# Designing a minibinder for a Roadblock/LAMTOR2 domain protein

The target is a Roadblock/LAMTOR2 domain-containing protein from Microbacteriaceae.

Target sequence: MTTALHHNKDVVARGGVLLTELDSICTSFLYAVLVTDDGFEVASVSGSDHERLASMVSSLQALAEGVAEELKIGTSEYVVLATEDGHVIQLRIPRQQLVLSAVFNKSETLGKVLSASKSTAEQIAVMVETSK

Starting binder: GKEEAIKLLEELAELVKDDPMVRVKVLLFKKFVKKTNPEEITEDDVKEFMKQVRISMEIVGMEKKLKERVEKYLDKIEKALQ

All structures and binding effects here come from computation, not experiment.

## Mutant 1

Problem: What do K25R and F32R do to the starting binder, our first reference?

Solution: They are expected to reduce affinity and are dropped. In the reference, K25 hydrogen bonds to target S55, S58 and S59, while F32 lies against target H6, D38 and F40. The mutant has no reliable placement. Replacing an aromatic ring with a flexible, charged chain may spoil the packing, though either change could be responsible.

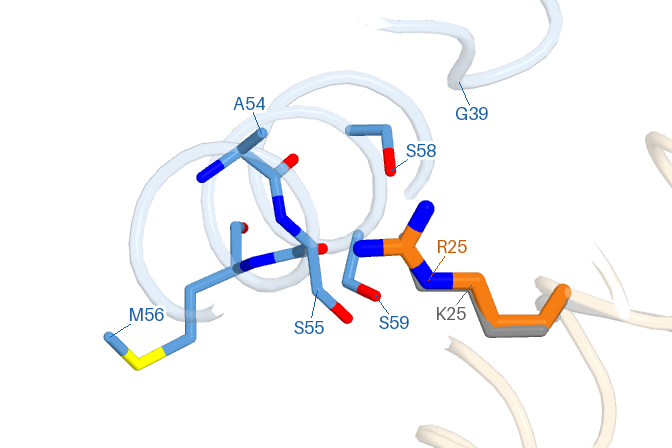
K25R, overlaid on the earlier pose near target S55, S58 and S59, with the old side chain gray, the new one orange and target residues blue. Only one of the repeated predictions is pictured each time, with dashes for its possible hydrogen bonds; the discussion ignores those that don't recur across predictions.

## Mutant 2

Problem: How does the binder fare with L28E, D45N and E48I?

Solution: It is less likely to bind, by the model, so the reference stays. No dependable complex emerges. L28E puts a negative charge where leucine touches the acidic target D38, which could be repulsive. D45N removes the charge from a hydrogen-bond partner of target H6 and H7, and E48I alters a contact with target F40.

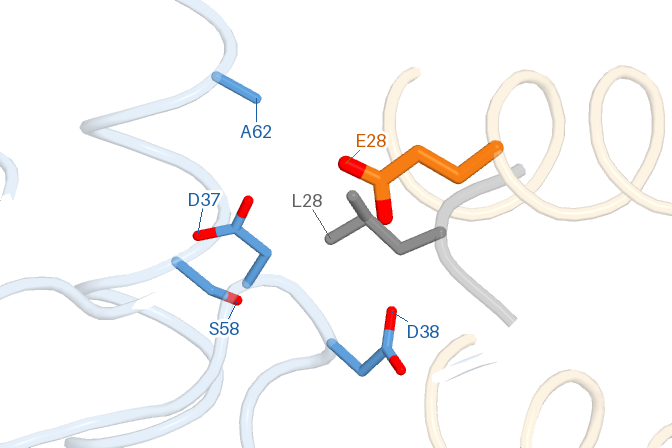
L28E beside target D37, D38, S58 and A62.

## Mutant 3

Problem: What follows from K31R and I59Y?

Solution: Predicted binding is improved, and this becomes the reference. Binder K31 only grazes target D38, but arginine, with its broad charged tip, forms a salt bridge there and hydrogen bonds to the target D37 backbone. Binder Y59 keeps the contact with target M56 and adds packing and a hydrogen bond to target R52. Either gain could outweigh the lost packing between binder D45 and target H7.

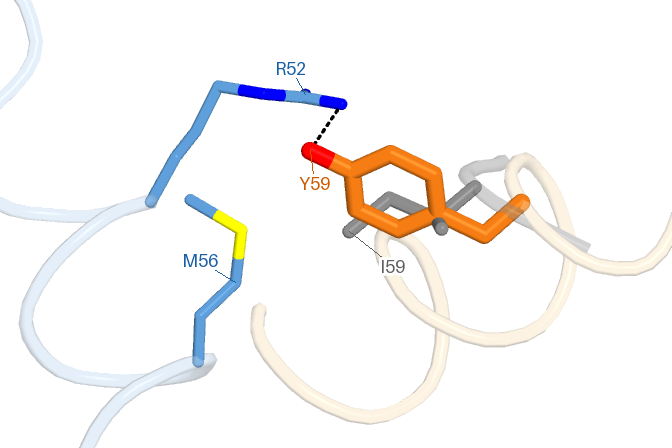
I59Y with target R52 and M56.

## Mutant 4

Problem: What is the effect of K25P, E48V and E58S?

Solution: Predicted binding is essentially unchanged, and the reference stands. Proline gives up the hydrogen bonds to target S55, S58 and S59, and binder S58 loses a marginal contact with target R52. Binder V48 still rests on target F40, but no longer holds a negative charge near target E51. Losses and gains may cancel.

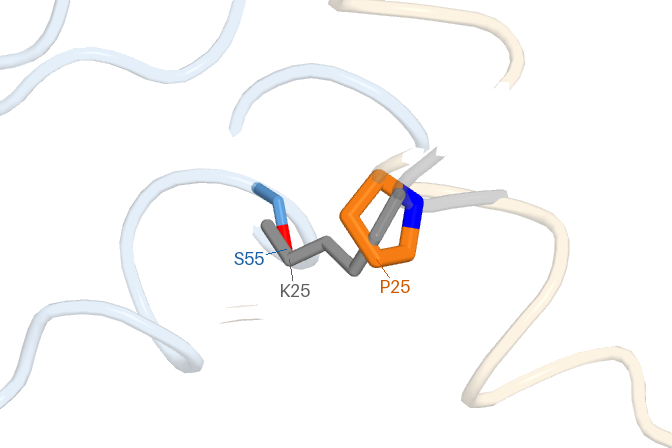
K25P near target S55, with the old binder overlaid on the new pose.

## Mutant 5

Problem: Where do F32Y, E48Q and Y59I leave the design?

Solution: Together they are expected to enhance affinity, and all are kept. Binder Y32 preserves the ring contacts with target H6, D38 and F40. Neutral Q48 stays on target F40, hydrogen bonds to the target E41 backbone and plausibly relieves repulsion from target E51. Binder I59 retains only the contact with target M56, so tyrosine's extra bond to target R52 appears dispensable.

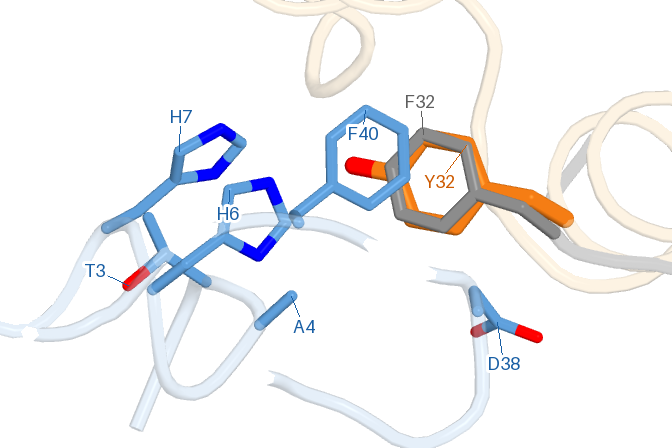
F32Y among target H6, H7, D38 and F40.

## Mutant 6

Problem: How do K25E, K35M and K51R affect the binder?

Solution: They are expected to hurt badly and are discarded. The model cannot settle on a complex. Methionine cannot replace the salt bridge from binder K35 to target D38, and glutamate cannot donate hydrogen bonds to the target serines as K25 does. K51R keeps the positive charge facing target E51, though its own effect is unknown.

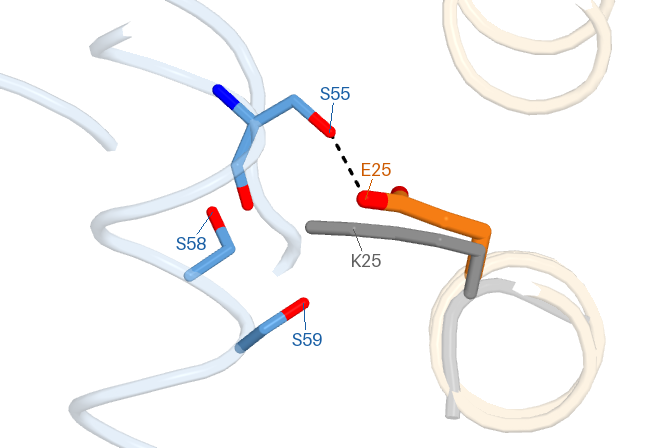
K25E beside target S55, S58 and S59.

## Mutant 7

Problem: What happens with Y32N and Q48H?

Solution: Predicted binding is sharply reduced, leaving the reference in place. The mutant's position on the target is uncertain. Small, polar asparagine probably cannot cover target H6, D38 and F40 as tyrosine does, and histidine may not reproduce the bond from binder Q48 to the target E41 backbone.

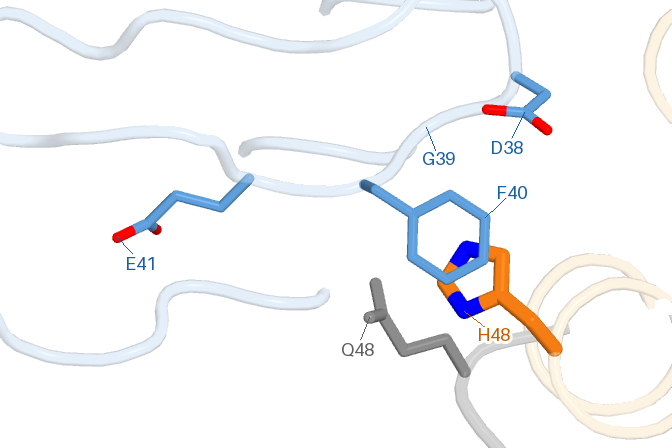
Q48H near target D38, G39, F40 and E41.

## Mutant 8

Problem: What does the model make of F29Y, D45K and E58L?

Solution: It finds this mutant much less likely to bind, and none of the changes is kept. No convincing pose remains. D45K reverses the charge facing target H6 and H7, F29Y adds a hydroxyl beside target F40, and E58L removes a salt bridge with target R52. Since mutant 4 tolerates serine at binder position 58, that bridge alone seems an unlikely explanation.

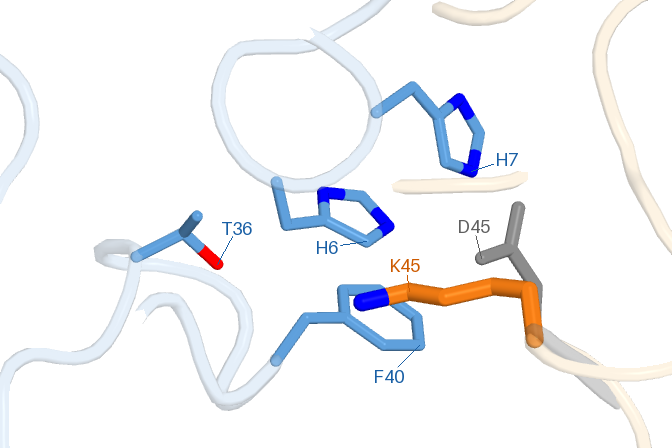
D45K, overlaid on the earlier pose, with target H6, H7 and F40.

## Mutant 9

Problem: How does the pair R31K and T42N compare with the reference?

Solution: It is expected to reduce affinity and is set aside. Binder N42 gains a hydrogen bond to target H7, but K31 loses arginine's hold on the target D37 backbone and D38. Together with mutant 3, this suggests that position 31 needs arginine's reach and shape as well as its charge.

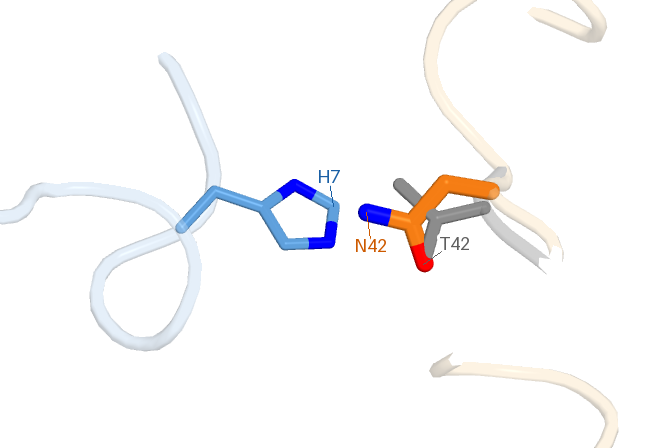
T42N next to target H7.

## Mutant 10

Problem: What comes of Y32H and E40D?

Solution: Predicted binding falls steeply, so the reference is retained. Binder H32 still touches target D38 and F40 but loses target H6, suggesting that the smaller, more polar ring covers this patch poorly. In the binder's loop, E40D shortens a side chain that only brushes target T2 and H7, leaving a faint contact with H7.

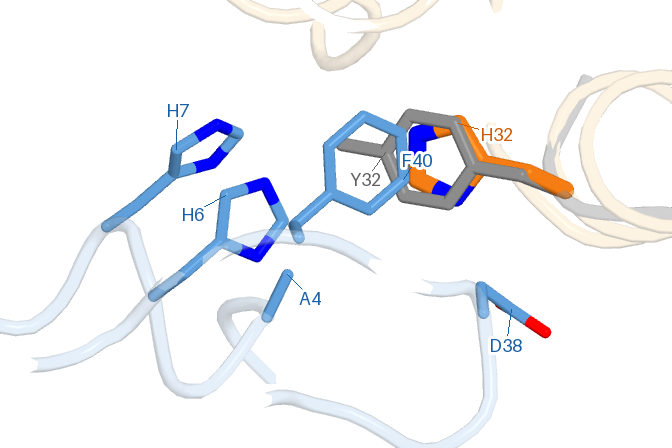
Y32H with target H6, H7, D38 and F40.

## Mutant 11

Problem: What do D45Y and Q52N do together?

Solution: A large loss of affinity is expected, and neither is adopted. There is no trustworthy pose to inspect. A bulky tyrosine may disrupt the hydrogen bonds that binder D45 makes to target H6 and H7. Q52N shortens the amide side chain that reaches the target G39 backbone, and its share of the loss cannot be separated here.

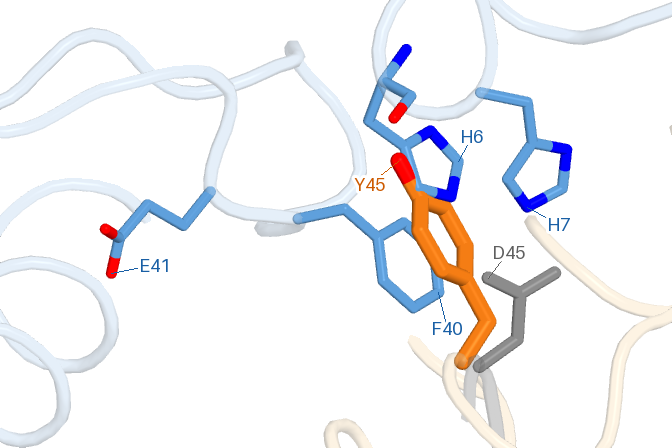
D45Y, overlaid on the earlier pose, near target H6, H7, F40 and E41.

## Mutant 12

Problem: How does the design respond to K25Q, Q52N and I55V?

Solution: The changes are expected to help, giving a new reference. Binder Q25 maintains the hydrogen bonds to target S55, S58 and S59 without a charge. N52 keeps the bond to target G39 and adds one from its own backbone to target S55. Binder V55 touches both target R52 and S55. Shorter side chains may allow a closer fit, and tolerance of N52 here points to D45Y as mutant 11's likelier problem.

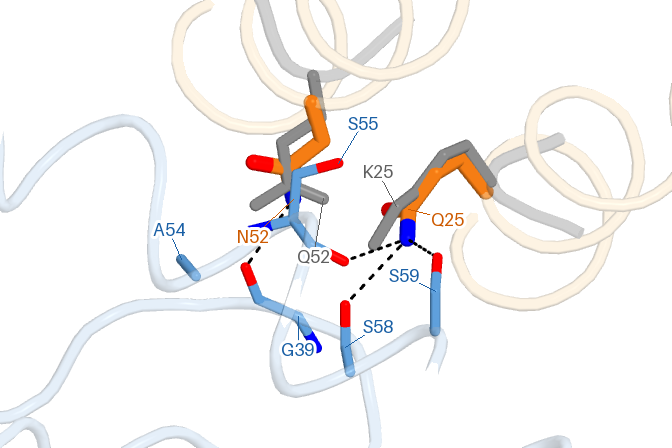
K25Q and Q52N with target G39, S55, S58 and S59.

## Mutant 13

Problem: What is the result of M50R and S56A?

Solution: The mutant is more likely to bind, by the model, and takes over as the reference. The contacts do not explain why. Binder position 50 has no lasting target contact, position 56 only skims target S55, and binder D45 loses packing against target H6. Alanine might stabilize the binder's helix.

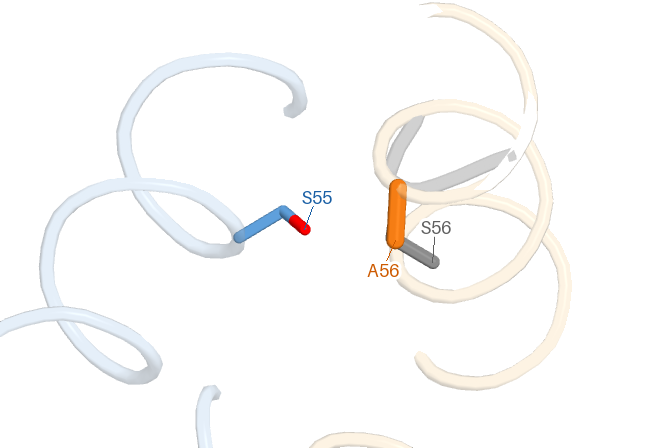
S56A beside target S55.

## Mutant 14

Problem: How do Y32F, N37Q and D45N play out?

Solution: Predicted binding is greatly reduced, and the changes are dropped. The complex becomes uncertain. Phenylalanine already serves at position 32 in the starting binder, and binder N37 hardly reaches target M1. Suspicion therefore falls on D45N, also present in mutant 2: target H6 and H7 may prefer a carboxylate to an amide.

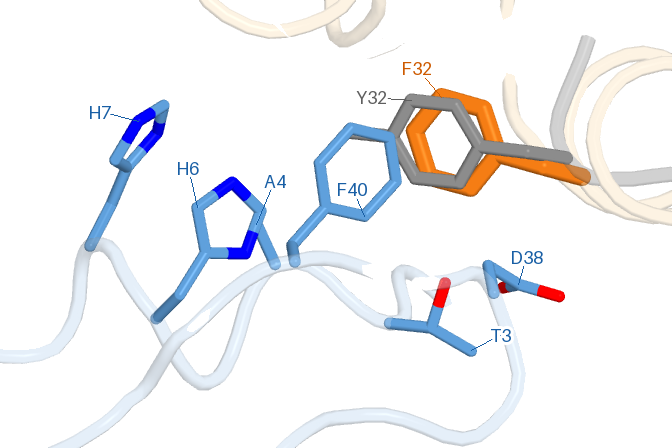
Y32F among target H6, H7, D38 and F40.

## Mutant 15

Problem: What effect do Q25R, R31K and K35E have?

Solution: They are expected to cut affinity severely, so the reference holds. No clear binding arrangement is found. Both binder residues that form salt bridges with target D38 are altered, and K35E brings a like charge toward it. Arginine may also be too bulky for the target serines, as is possible in mutant 1.

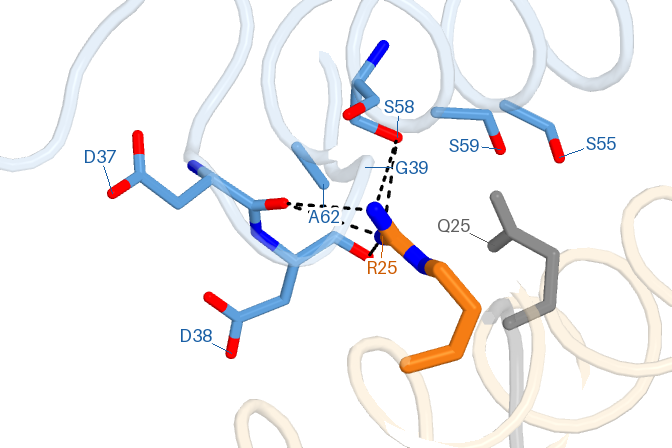
Q25R near target D38, S55, S58 and S59.

## Mutant 16

Problem: What happens with N37P and R54N?

Solution: Predicted binding stays about level, and the changes are not carried forward. Binder P37 loses only a glancing contact with target M1, and neither residue at binder position 54 engages the target steadily. These positions appear to contribute little.

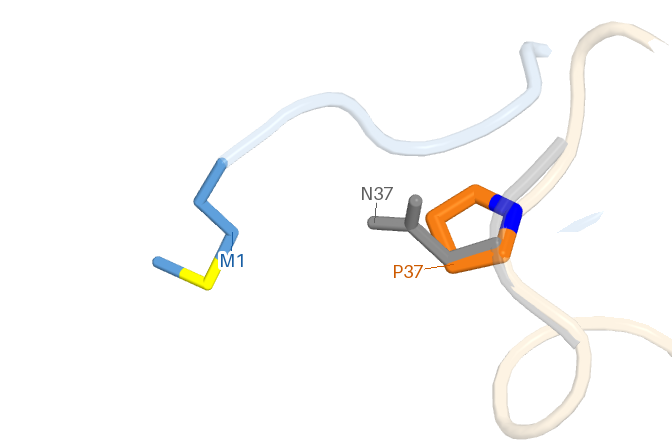
N37P near target M1.

## Mutant 17

Problem: How does the binder fare with L28G and V55T?

Solution: It is far less likely to bind, by the model, and both changes are rejected. Glycine removes leucine's packing on target D38 and S58 and may loosen the binder's helix. Binder T55 keeps valine's contacts with target R52 and S55, making L28G the likelier cause, although the added polarity could matter. A new contact between binder V24 and target A62 does not compensate.

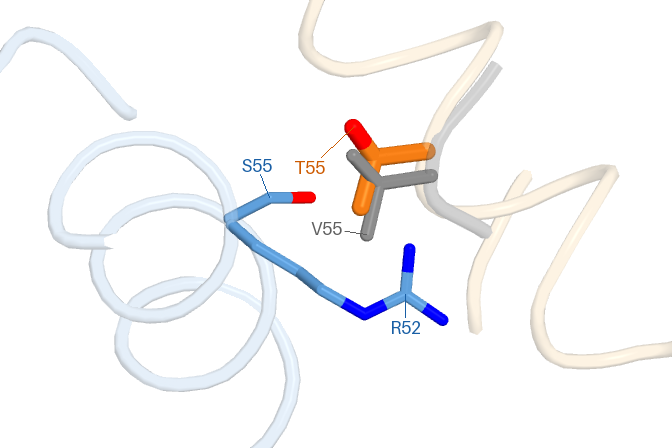
V55T with target R52 and S55.

## Mutant 18

Problem: What follows from F29L, N37E and V55I?

Solution: The combination is expected to hurt considerably and is not kept. Binder L29 loses the contact that phenylalanine makes with target F40, a plausible cause. Binder E37 loses only a faint touch on target M1. Binder I55 adds packing on target E51, and binder V24 and Q48 also gain contacts, so more contacts need not mean better predicted binding.

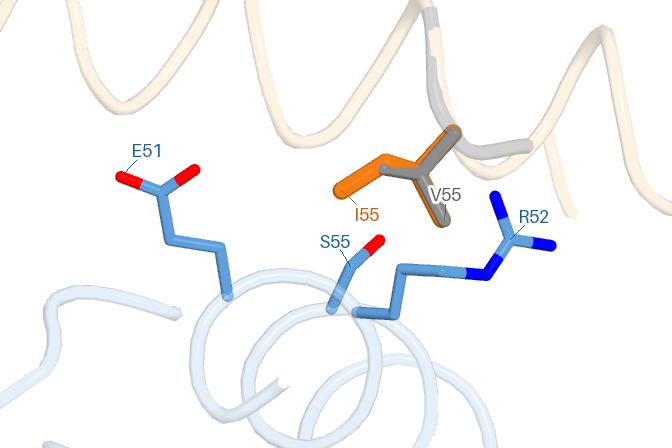
V55I with target E51, R52 and S55.

## Mutant 19

Problem: What do V24T and T42S do?

Solution: Predicted binding is improved, and both are retained. Binder position 24 still just grazes target S59 and A62, and position 42 does the same with target H7. These contacts offer no explanation for the gain.

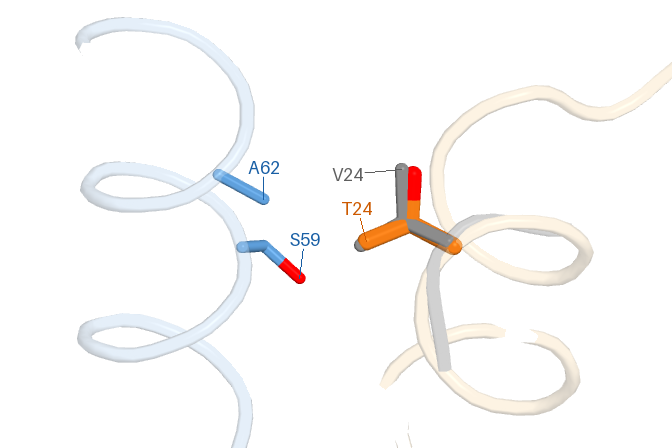
V24T near target S59 and A62.

## The best design

Mutant 19 is the best overall, with a confidently modelled interface and much better predicted binding than the start. It carries V24T, K25Q, K31R, F32Y, T42S, E48Q, M50R, Q52N, I55V and S56A.

Final binder: GKEEAIKLLEELAELVKDDPMVRTQVLLFKRYVKKTNPEEISEDDVKQFRKNVRVAMEIVGMEKKLKERVEKYLDKIEKALQ

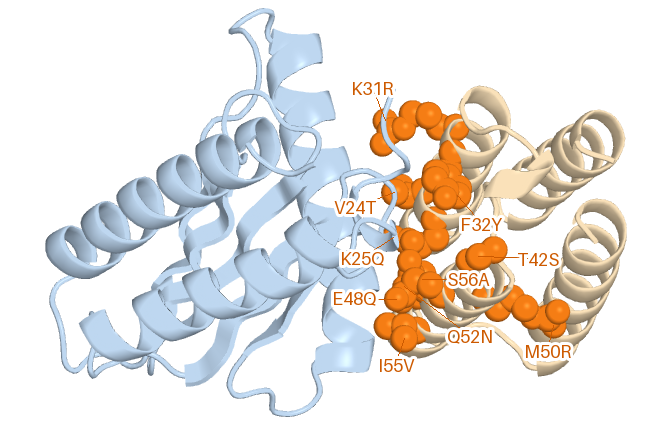
The final complex, with the target pale blue, the binder pale orange and side chains that differ from the start as orange spheres.

## What this target wants

Because the changes come in groups, each preference is an inference. Around target F40, the predictions favor aromatic packing from binder F29 and Y32, with neutral Q48 alongside. Aspartate at binder position 45 is the preferred partner for target H6 and H7, since every mutant replacing it fares worse. Target D38 is best met by positive R31 and K35, with L28 providing nonpolar packing.

Along the target's helix, the predictions favor compact hydrogen-bonding amides: binder Q25 for target S55, S58 and S59, and N52 for target G39 and S55. Binder V55 and I59 supply nonpolar packing on target R52 and M56, respectively. Binder K51 and E58 pair with target E51 and R52, though the latter bridge seems less important.

The predictions argue against acidic side chains facing target D38, small or non-aromatic residues at binder position 32, arginine or glutamate at 25, lysine at 31, and giving up L28, F29 or D45.